The target is a bacterial Schlafen AlbA-2 domain-containing protein.

Target sequence: MPESQNIEWKEKWKDDYLKWICGFANAQGGVLYIGKNDNGDVVGVDNAKKLLEDLPNKIKNAIGIVSEVNLNEYEDKEYIEINVMSHPFPVSCYGKYYVRSGSTNQLLTGASLDSFMLRKQGVTWDSVPVPYVTDKDLSDEAVKHFIKNAVEPFPKK

Starting minibinder sequence: SNLDLPPADSDEERYAAFAPYFDRLDRGELTGEEIEELAERALNNEGLMKIFRARLETRRAAAQ

Predicted structure:
Amino acid sequence: MPESQNIEWKEKWKDDYLKWICGFANAQGGVLYIGKNDNGDVVGVDNAKKLLEDLPNKIKNAIGIVSEVNLNEYEDKEYIEINVMSHPFPVSCYGKYYVRSGSTNQLLTGASLDSFMLRKQGVTWDSVPVPYVTDKDLSDEAVKHFIKNAVEPFPKK
Amino acid sequence: SNLDLPPADSDEERYAAFAPYFDRLDRGELTGEEIEELAERALNNEGLMKIFRARLETRRAAAQ
Repeated sequence: MPESQNIEWKEKWKDDYLKWICGFANAQGGVLYIGKNDNGDVVGVDNAKKLLEDLPNKIKNAIGIVSEVNLNEYEDKEYIEINVMSHPFPVSCYGKYYVRSGSTNQLLTGASLDSFMLRKQGVTWDSVPVPYVTDKDLSDEAVKHFIKNAVEPFPKK
Repeated sequence: SNLDLPPADSDEERYAAFAPYFDRLDRGELTGEEIEELAERALNNEGLMKIFRARLETRRAAAQ
């Protein structure tokens, strides 16, 4: 049952696992291991040192958080440990919001997303200094810039 | 205005008025002009802006 809690074991890295990290950050935190099998045994991962070098930037680029990435060794096999703290405000992975629930990772949409956004402590805009806090001071140009960047024409197809 | 967004006394009431438009946004049923008005009407409320931004991000990501 270890994977049913705040721990995930994966034998190899795949970029798809960024959504598990996002899910931990939006929930109660957790640890992702790369180089462990489903029983938690260290099986090792190829190019662990390159992963150690690359993963912090992949996580920051996809999710916008800083996570602790460690290289460990057991019986001459290297594995990666990614510690993800619970984040005080919502984070997305490439624009999609995932939340760890039990041993699953749930993509939030519609009302579930809205409820999450209202319930989660934090100010979405506080991680970027924006004039949102003084909404009476926001200019038409700031509103237009936000809309232009966020609502580019959606596909008609 | 093209949107029926009456004044509200609580965040819950305000959200209830916006929610149908957020759902139409997800389905691609709003014009660009309606999206702009929705954003302008949400701008004064931190919770609504969090929701609106999240809905836009998710729809844009899904469209790719």

All structures and outcomes are computed rather than measured, and each effect comes from comparing predicted interfaces.

## Mutant 1: Asn44

Swapping binder asparagine 44 to isoleucine, in helix 2, leaves the ranking about level with the starting design. Neither side chain holds a contact with the target, although binder Phe52 now meets target Ala150. The starting design remains the template, the best design so far and the basis for the next swap.

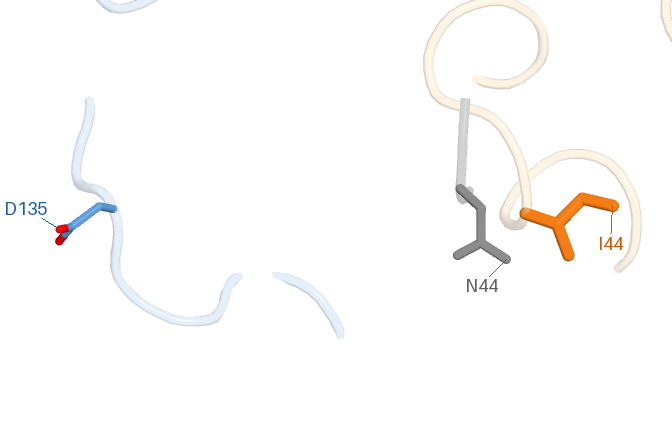
Asparagine 44 to isoleucine with target Asp135, showing the old side chain in gray, the new one in orange and the target in blue. In every panel, a dashed line is a polar contact in that particular model; the text counts only contacts that most of the models share.

## Mutant 2: Arg55

Changing binder arginine 55 to methionine, in helix 3, ranks far lower than the template. The arginine lies against target Gly110 and forms a salt bridge with target Asp114, whereas the mutant cannot be placed reliably. Methionine is long but neutral, so the missing charge pair is the likely cause.

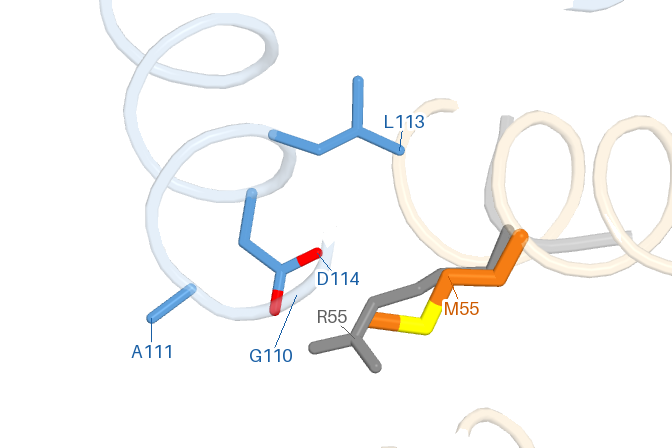
Arginine 55 to methionine, overlaid on the template's pose, with target Gly110, Ala111, Leu113 and Asp114.

## Mutant 3: Ala54

With binder alanine 54 changed to glutamine, in helix 3, the modelled interface deteriorates sharply. The alanine methyl group nestles among target Tyr97, Leu113 and Met117, and the mutant has no dependable docking arrangement. This hydrophobic recess probably lacks room for a longer, polar side chain.

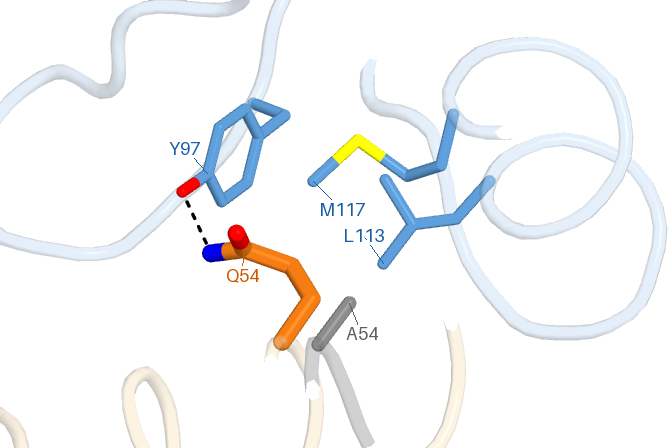
Alanine 54 to glutamine with target Tyr97, Leu113 and Met117.

## Mutant 4: Arg59

Binder arginine 59 to isoleucine, in helix 3, is expected to make little difference, and the template stays. Both residues rest against target Phe154, suggesting that this contact uses the carbon portion of arginine and does not need its charge.

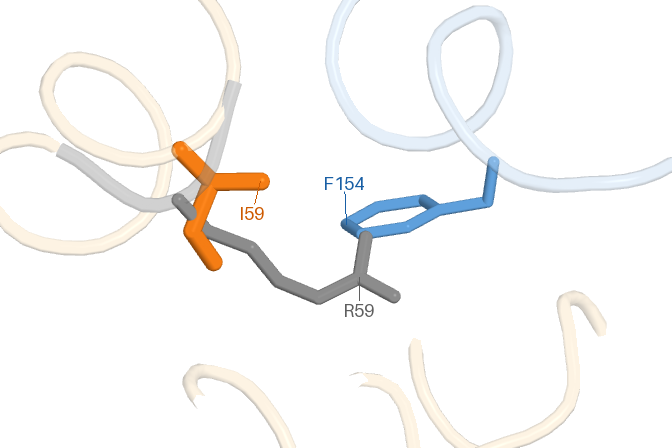
Arginine 59 to isoleucine with target Phe154.

## Mutant 5: Asp11

Swapping binder aspartate 11 to phenylalanine, in helix 1, ranks higher. Aspartate has no lasting partner on the target, while the ring reaches target Leu118, plausibly covering hydrophobic surface that a carboxylate suits poorly. Binder Arg60 also gains contact with target Asn149. This mutant becomes the template.

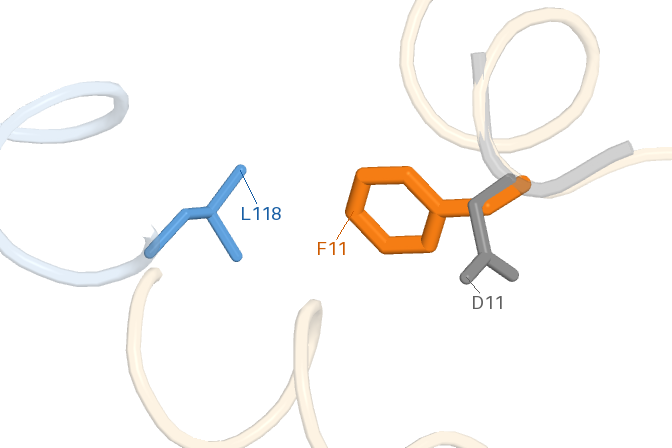
Aspartate 11 to phenylalanine with target Leu118.

## Mutant 6: Ile35

Binder isoleucine 35 to glutamine, in helix 2, is expected to hurt. Isoleucine leans on target Val151, but glutamine keeps no regular contact and the binder shifts on the target. A hydrophobic side chain here appears to help seat the helix.

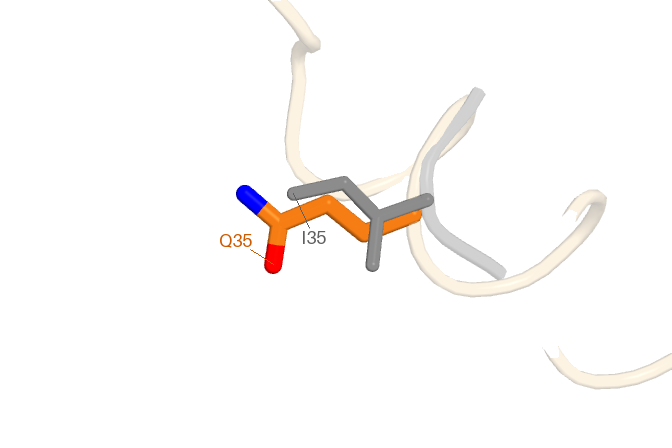
Isoleucine 35 to glutamine, with the template binder overlaid on the new pose and no target residue near enough to draw.

## Mutant 7: Tyr15

Changing binder tyrosine 15 to glutamate, in helix 1, ranks far worse. Tyrosine both touches and hydrogen bonds to target Asp114, and the mutant's placement is uncertain. Glutamate removes the ring and the hydrogen bond donor, and its negative charge probably repels that aspartate.

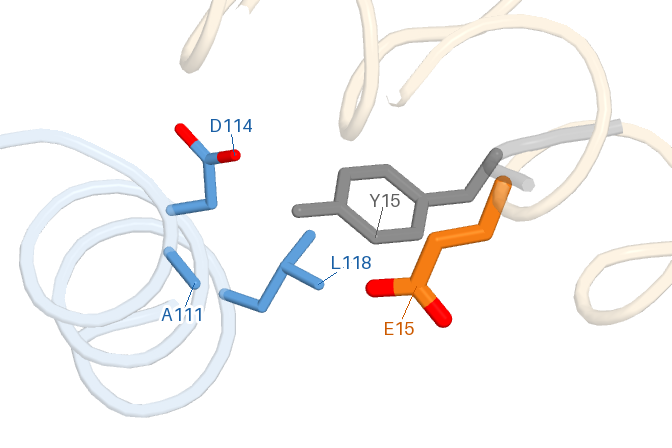
Tyrosine 15 to glutamate, overlaid on the template's pose, with target Ala111, Asp114 and Leu118.

## Mutant 8: Asp26

Binder aspartate 26 to leucine, in helix 1, is expected to hurt severely. The aspartate only grazes target Gly110, yet the mutant yields no trustworthy model of the complex. So faint a contact does not explain so large a loss.

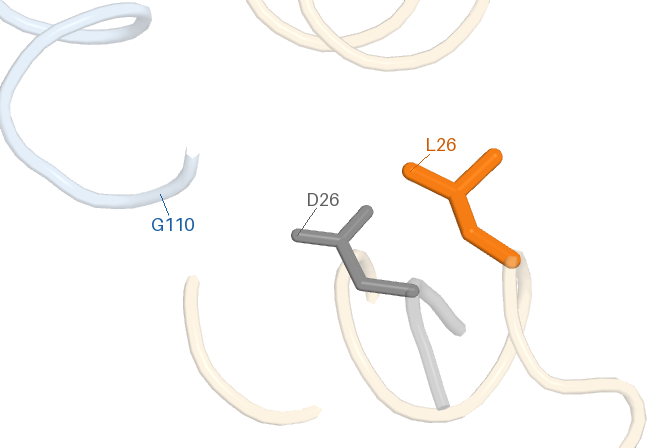
Aspartate 26 to leucine, overlaid on the template's pose, with target Gly110.

## Mutant 9: Phe11

Swapping binder phenylalanine 11 to tyrosine, in helix 1, ranks far lower. Phenylalanine sits against target Leu118, and with tyrosine the binder finds no settled position. The ring may force its added hydroxyl into a place where it fits poorly, a cost that the shorter, original aspartate could avoid.

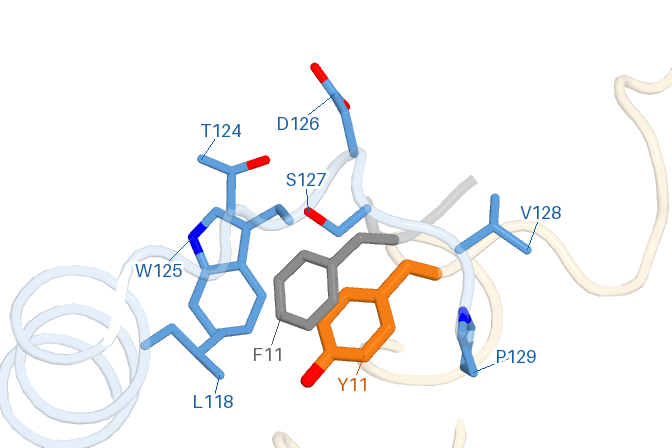
Phenylalanine 11 to tyrosine with target Leu118 and the stretch from Thr124 to Pro129.

## Mutant 10: Leu43

With binder leucine 43 changed to histidine, in helix 2, the ranking holds roughly steady and the template is kept. Leucine contacts target Val143 and Phe146, while histidine retains only Val143. Other binder residues may cover the aromatic ring well enough to make the loss tolerable.

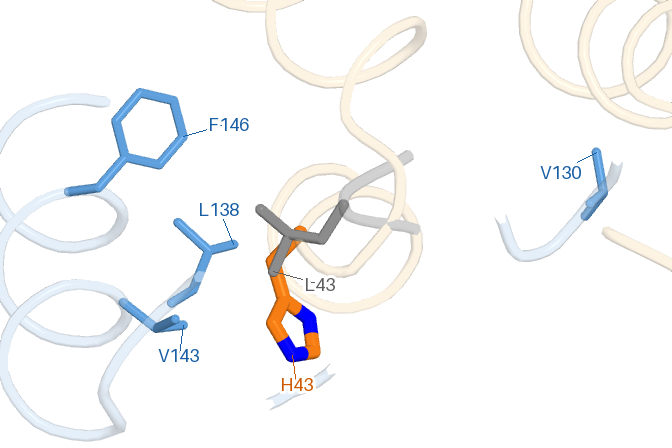
Leucine 43 to histidine with target Val130, Leu138, Val143 and Phe146.

## Mutant 11: Asn44

On swapping binder asparagine 44 to glutamate, in helix 2, the modelled interface improves. Asparagine merely brushes target Tyr132 and glutamate has no persistent partner, though binder Ala39 gains contact with target Phe146. Direct contacts do not explain the benefit, and since isoleucine made little difference here, an indirect effect of charge is one possibility. The new template carries Phe11 and Glu44.

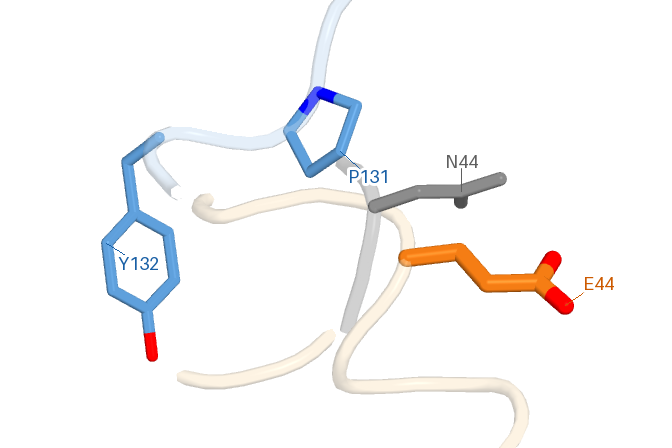
Asparagine 44 to glutamate with target Pro131 and Tyr132.

## Mutant 12: Gly47

Binder glycine 47 to tryptophan, in helix 3, ranks better. Glycine scarcely reaches target Leu118 and Trp125, whereas the indole spreads across target Leu118, Gln121, Val123 and Val128, apparently filling a largely hydrophobic space.

Nearby contacts rearrange. Binder Phe11 moves from target Leu118 to Val128, binder Glu12 meets target Trp125, and binder Asn45 hydrogen bonds to the backbone of target Pro129. Binder Lys50 loses touch with target Gln121. Trp47 joins Phe11 and Glu44 in the template.

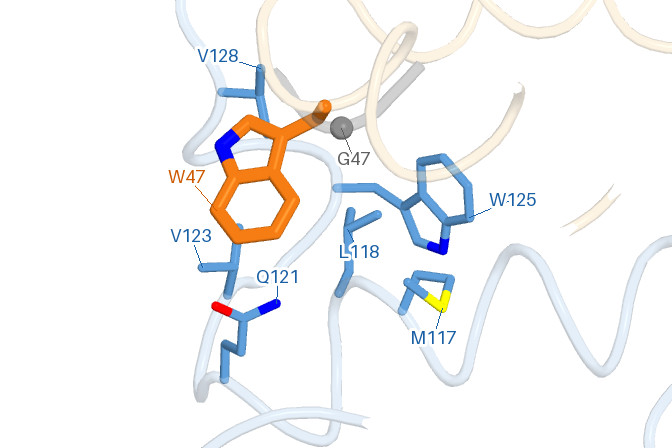
Glycine 47 to tryptophan with target Met117, Leu118, Gln121, Val123, Trp125 and Val128.

## Mutant 13: Asp26

Made on the updated template, binder aspartate 26 to leucine again ranks far worse. The helix 1 aspartate still has only a glancing contact with target Gly110, and the mutant again cannot be docked convincingly. The contacts leave this unexplained, though the aspartate may support the binder's own fold.

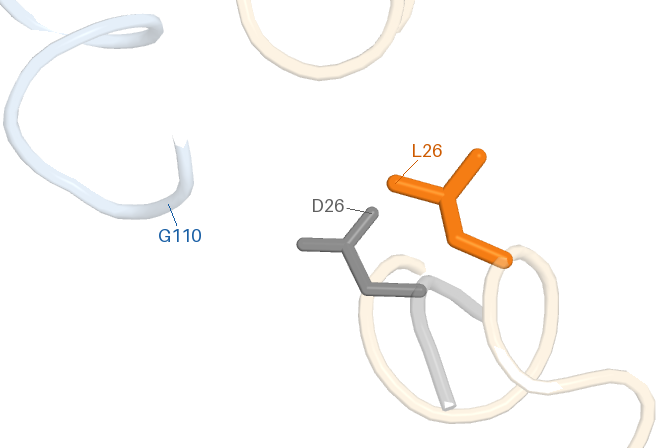
Aspartate 26 to leucine, overlaid on the updated template's pose, with target Gly110.

## Mutant 14: Ala61

When binder alanine 61 is changed to isoleucine, in helix 3, the modelled interface deteriorates. Alanine fits against target loop residues Gly95 and Lys96, while isoleucine meets Tyr94 instead. Packing is also lost between binder Glu57 and target Tyr97, and between binder Glu12 and target Trp125. The branched side chain may prop the helix away from the loop.

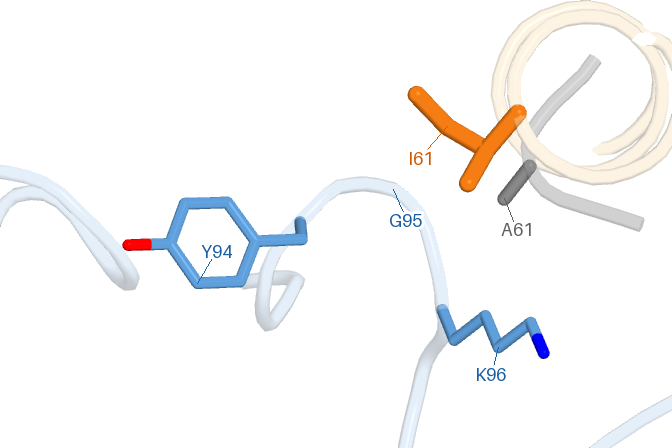
Alanine 61 to isoleucine with target Tyr94, Gly95 and Lys96.

## Mutant 15: Ile35

Binder isoleucine 35 to phenylalanine, in helix 2, ranks about the same and is not carried forward. The ring keeps isoleucine's contacts with target Ala150, Val151 and Phe154 and adds Ile147. However, binder Glu36 parts from target Val151 and binder Phe52 from target Ala150, so gains and losses may cancel.

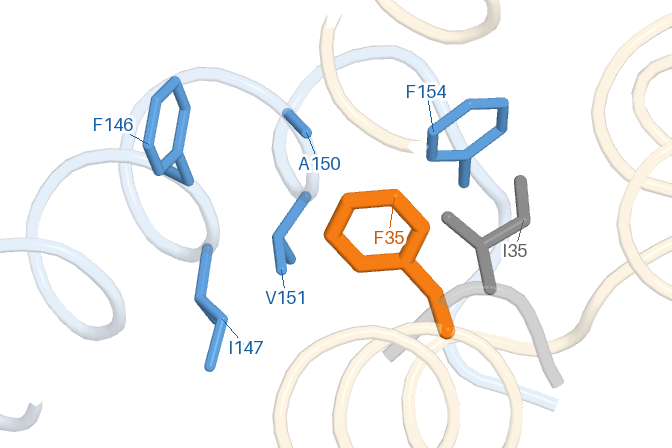
Isoleucine 35 to phenylalanine with target Phe146, Ile147, Ala150, Val151 and Phe154.

## Mutant 16: Glu40

Swapping binder glutamate 40 to isoleucine, in helix 2, is expected to be roughly neutral, leaving the template unchanged. Either side chain lies against target Ile147, so the methylene groups of glutamate seem to supply enough nonpolar surface.

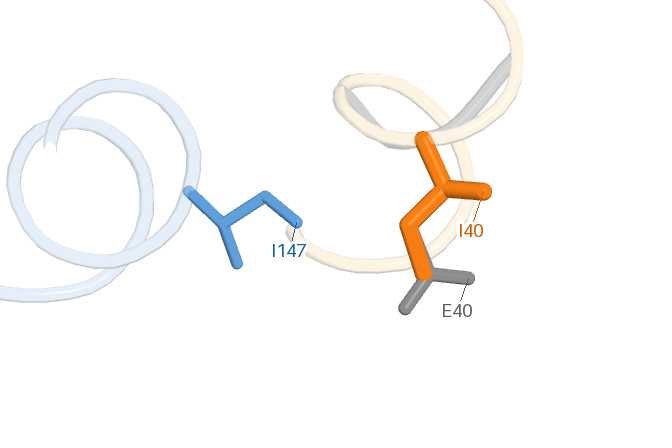
Glutamate 40 to isoleucine with target Ile147.

## Mutant 17: Asp9

Changing binder aspartate 9 to tyrosine, in a loop, ranks lower. Both residues only skim target Val130, and binder Arg14 gains contact with that valine. These contacts do not account for the decline.

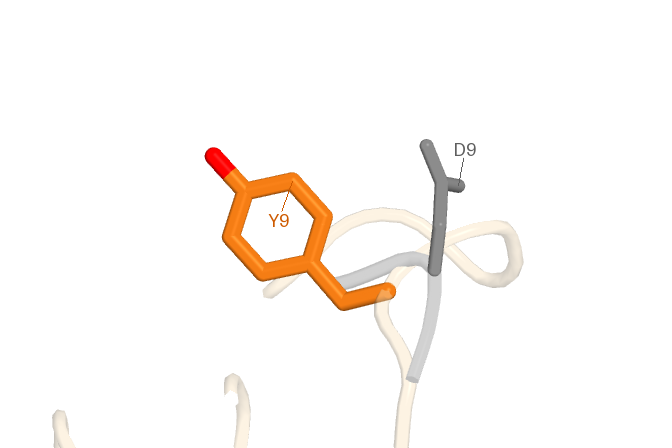
Aspartate 9 to tyrosine, with no target residue near enough to draw.

## Mutant 18: Phe22

Binder phenylalanine 22 to valine, in helix 1, is expected to hurt. A marginal contact with target Asp114 disappears, binder Glu36 loses target Val151, and binder Ile51 loses target Met117. Because these last losses fall on the other helices, the large ring may help hold the bundle in shape.

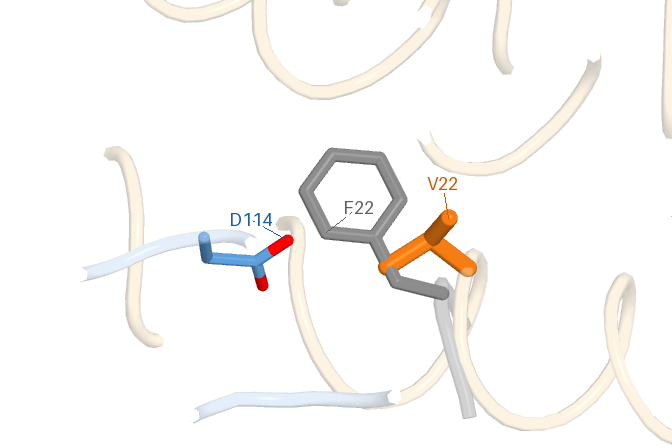
Phenylalanine 22 to valine with target Asp114.

## Final design

The best design overall is mutant 12, which ranks far higher than the start and has a confidently predicted interface. It combines aspartate 11 to phenylalanine, asparagine 44 to glutamate and glycine 47 to tryptophan.

Final sequence: SNLDLPPADSFEERYAAFAPYFDRLDRGELTGEEIEELAERALENEWLMKIFRARLETRRAAAQ

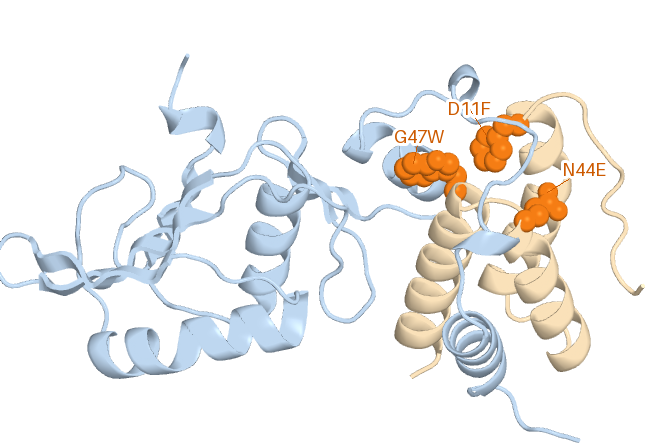
The whole final complex, with the target in pale blue, the binder in pale orange and side chains that differ from the start as orange spheres.

## What the predictions favor

Around target Asp114, the predictions favor a positive charge at binder position 55 and tyrosine's ring and hydrogen bond donor at 15. The adjacent target patch of Leu118, Val123, Trp125 and Val128 suits aromatic side chains, specifically binder Phe11 and Trp47. Binder positions 54 and 61 do best small, apparently letting helix 3 approach target Met117 and the loop from Gly95 to Tyr97.

Along the target helix bearing Phe146, Ile147, Ala150 and Val151, binder position 35 calls for a hydrophobic residue, either isoleucine or phenylalanine. Binder positions 40, 43 and 59 tolerate the swaps tried. Binder Asp9, Phe22, Asp26 and Glu44 are preferred despite having little direct contact.

The predictions argue most strongly against methionine at binder position 55, glutamate at 15, glutamine at 54, tyrosine at 11 and leucine at 26. They also disfavor glutamine at 35, isoleucine at 61, tyrosine at 9 and valine at 22.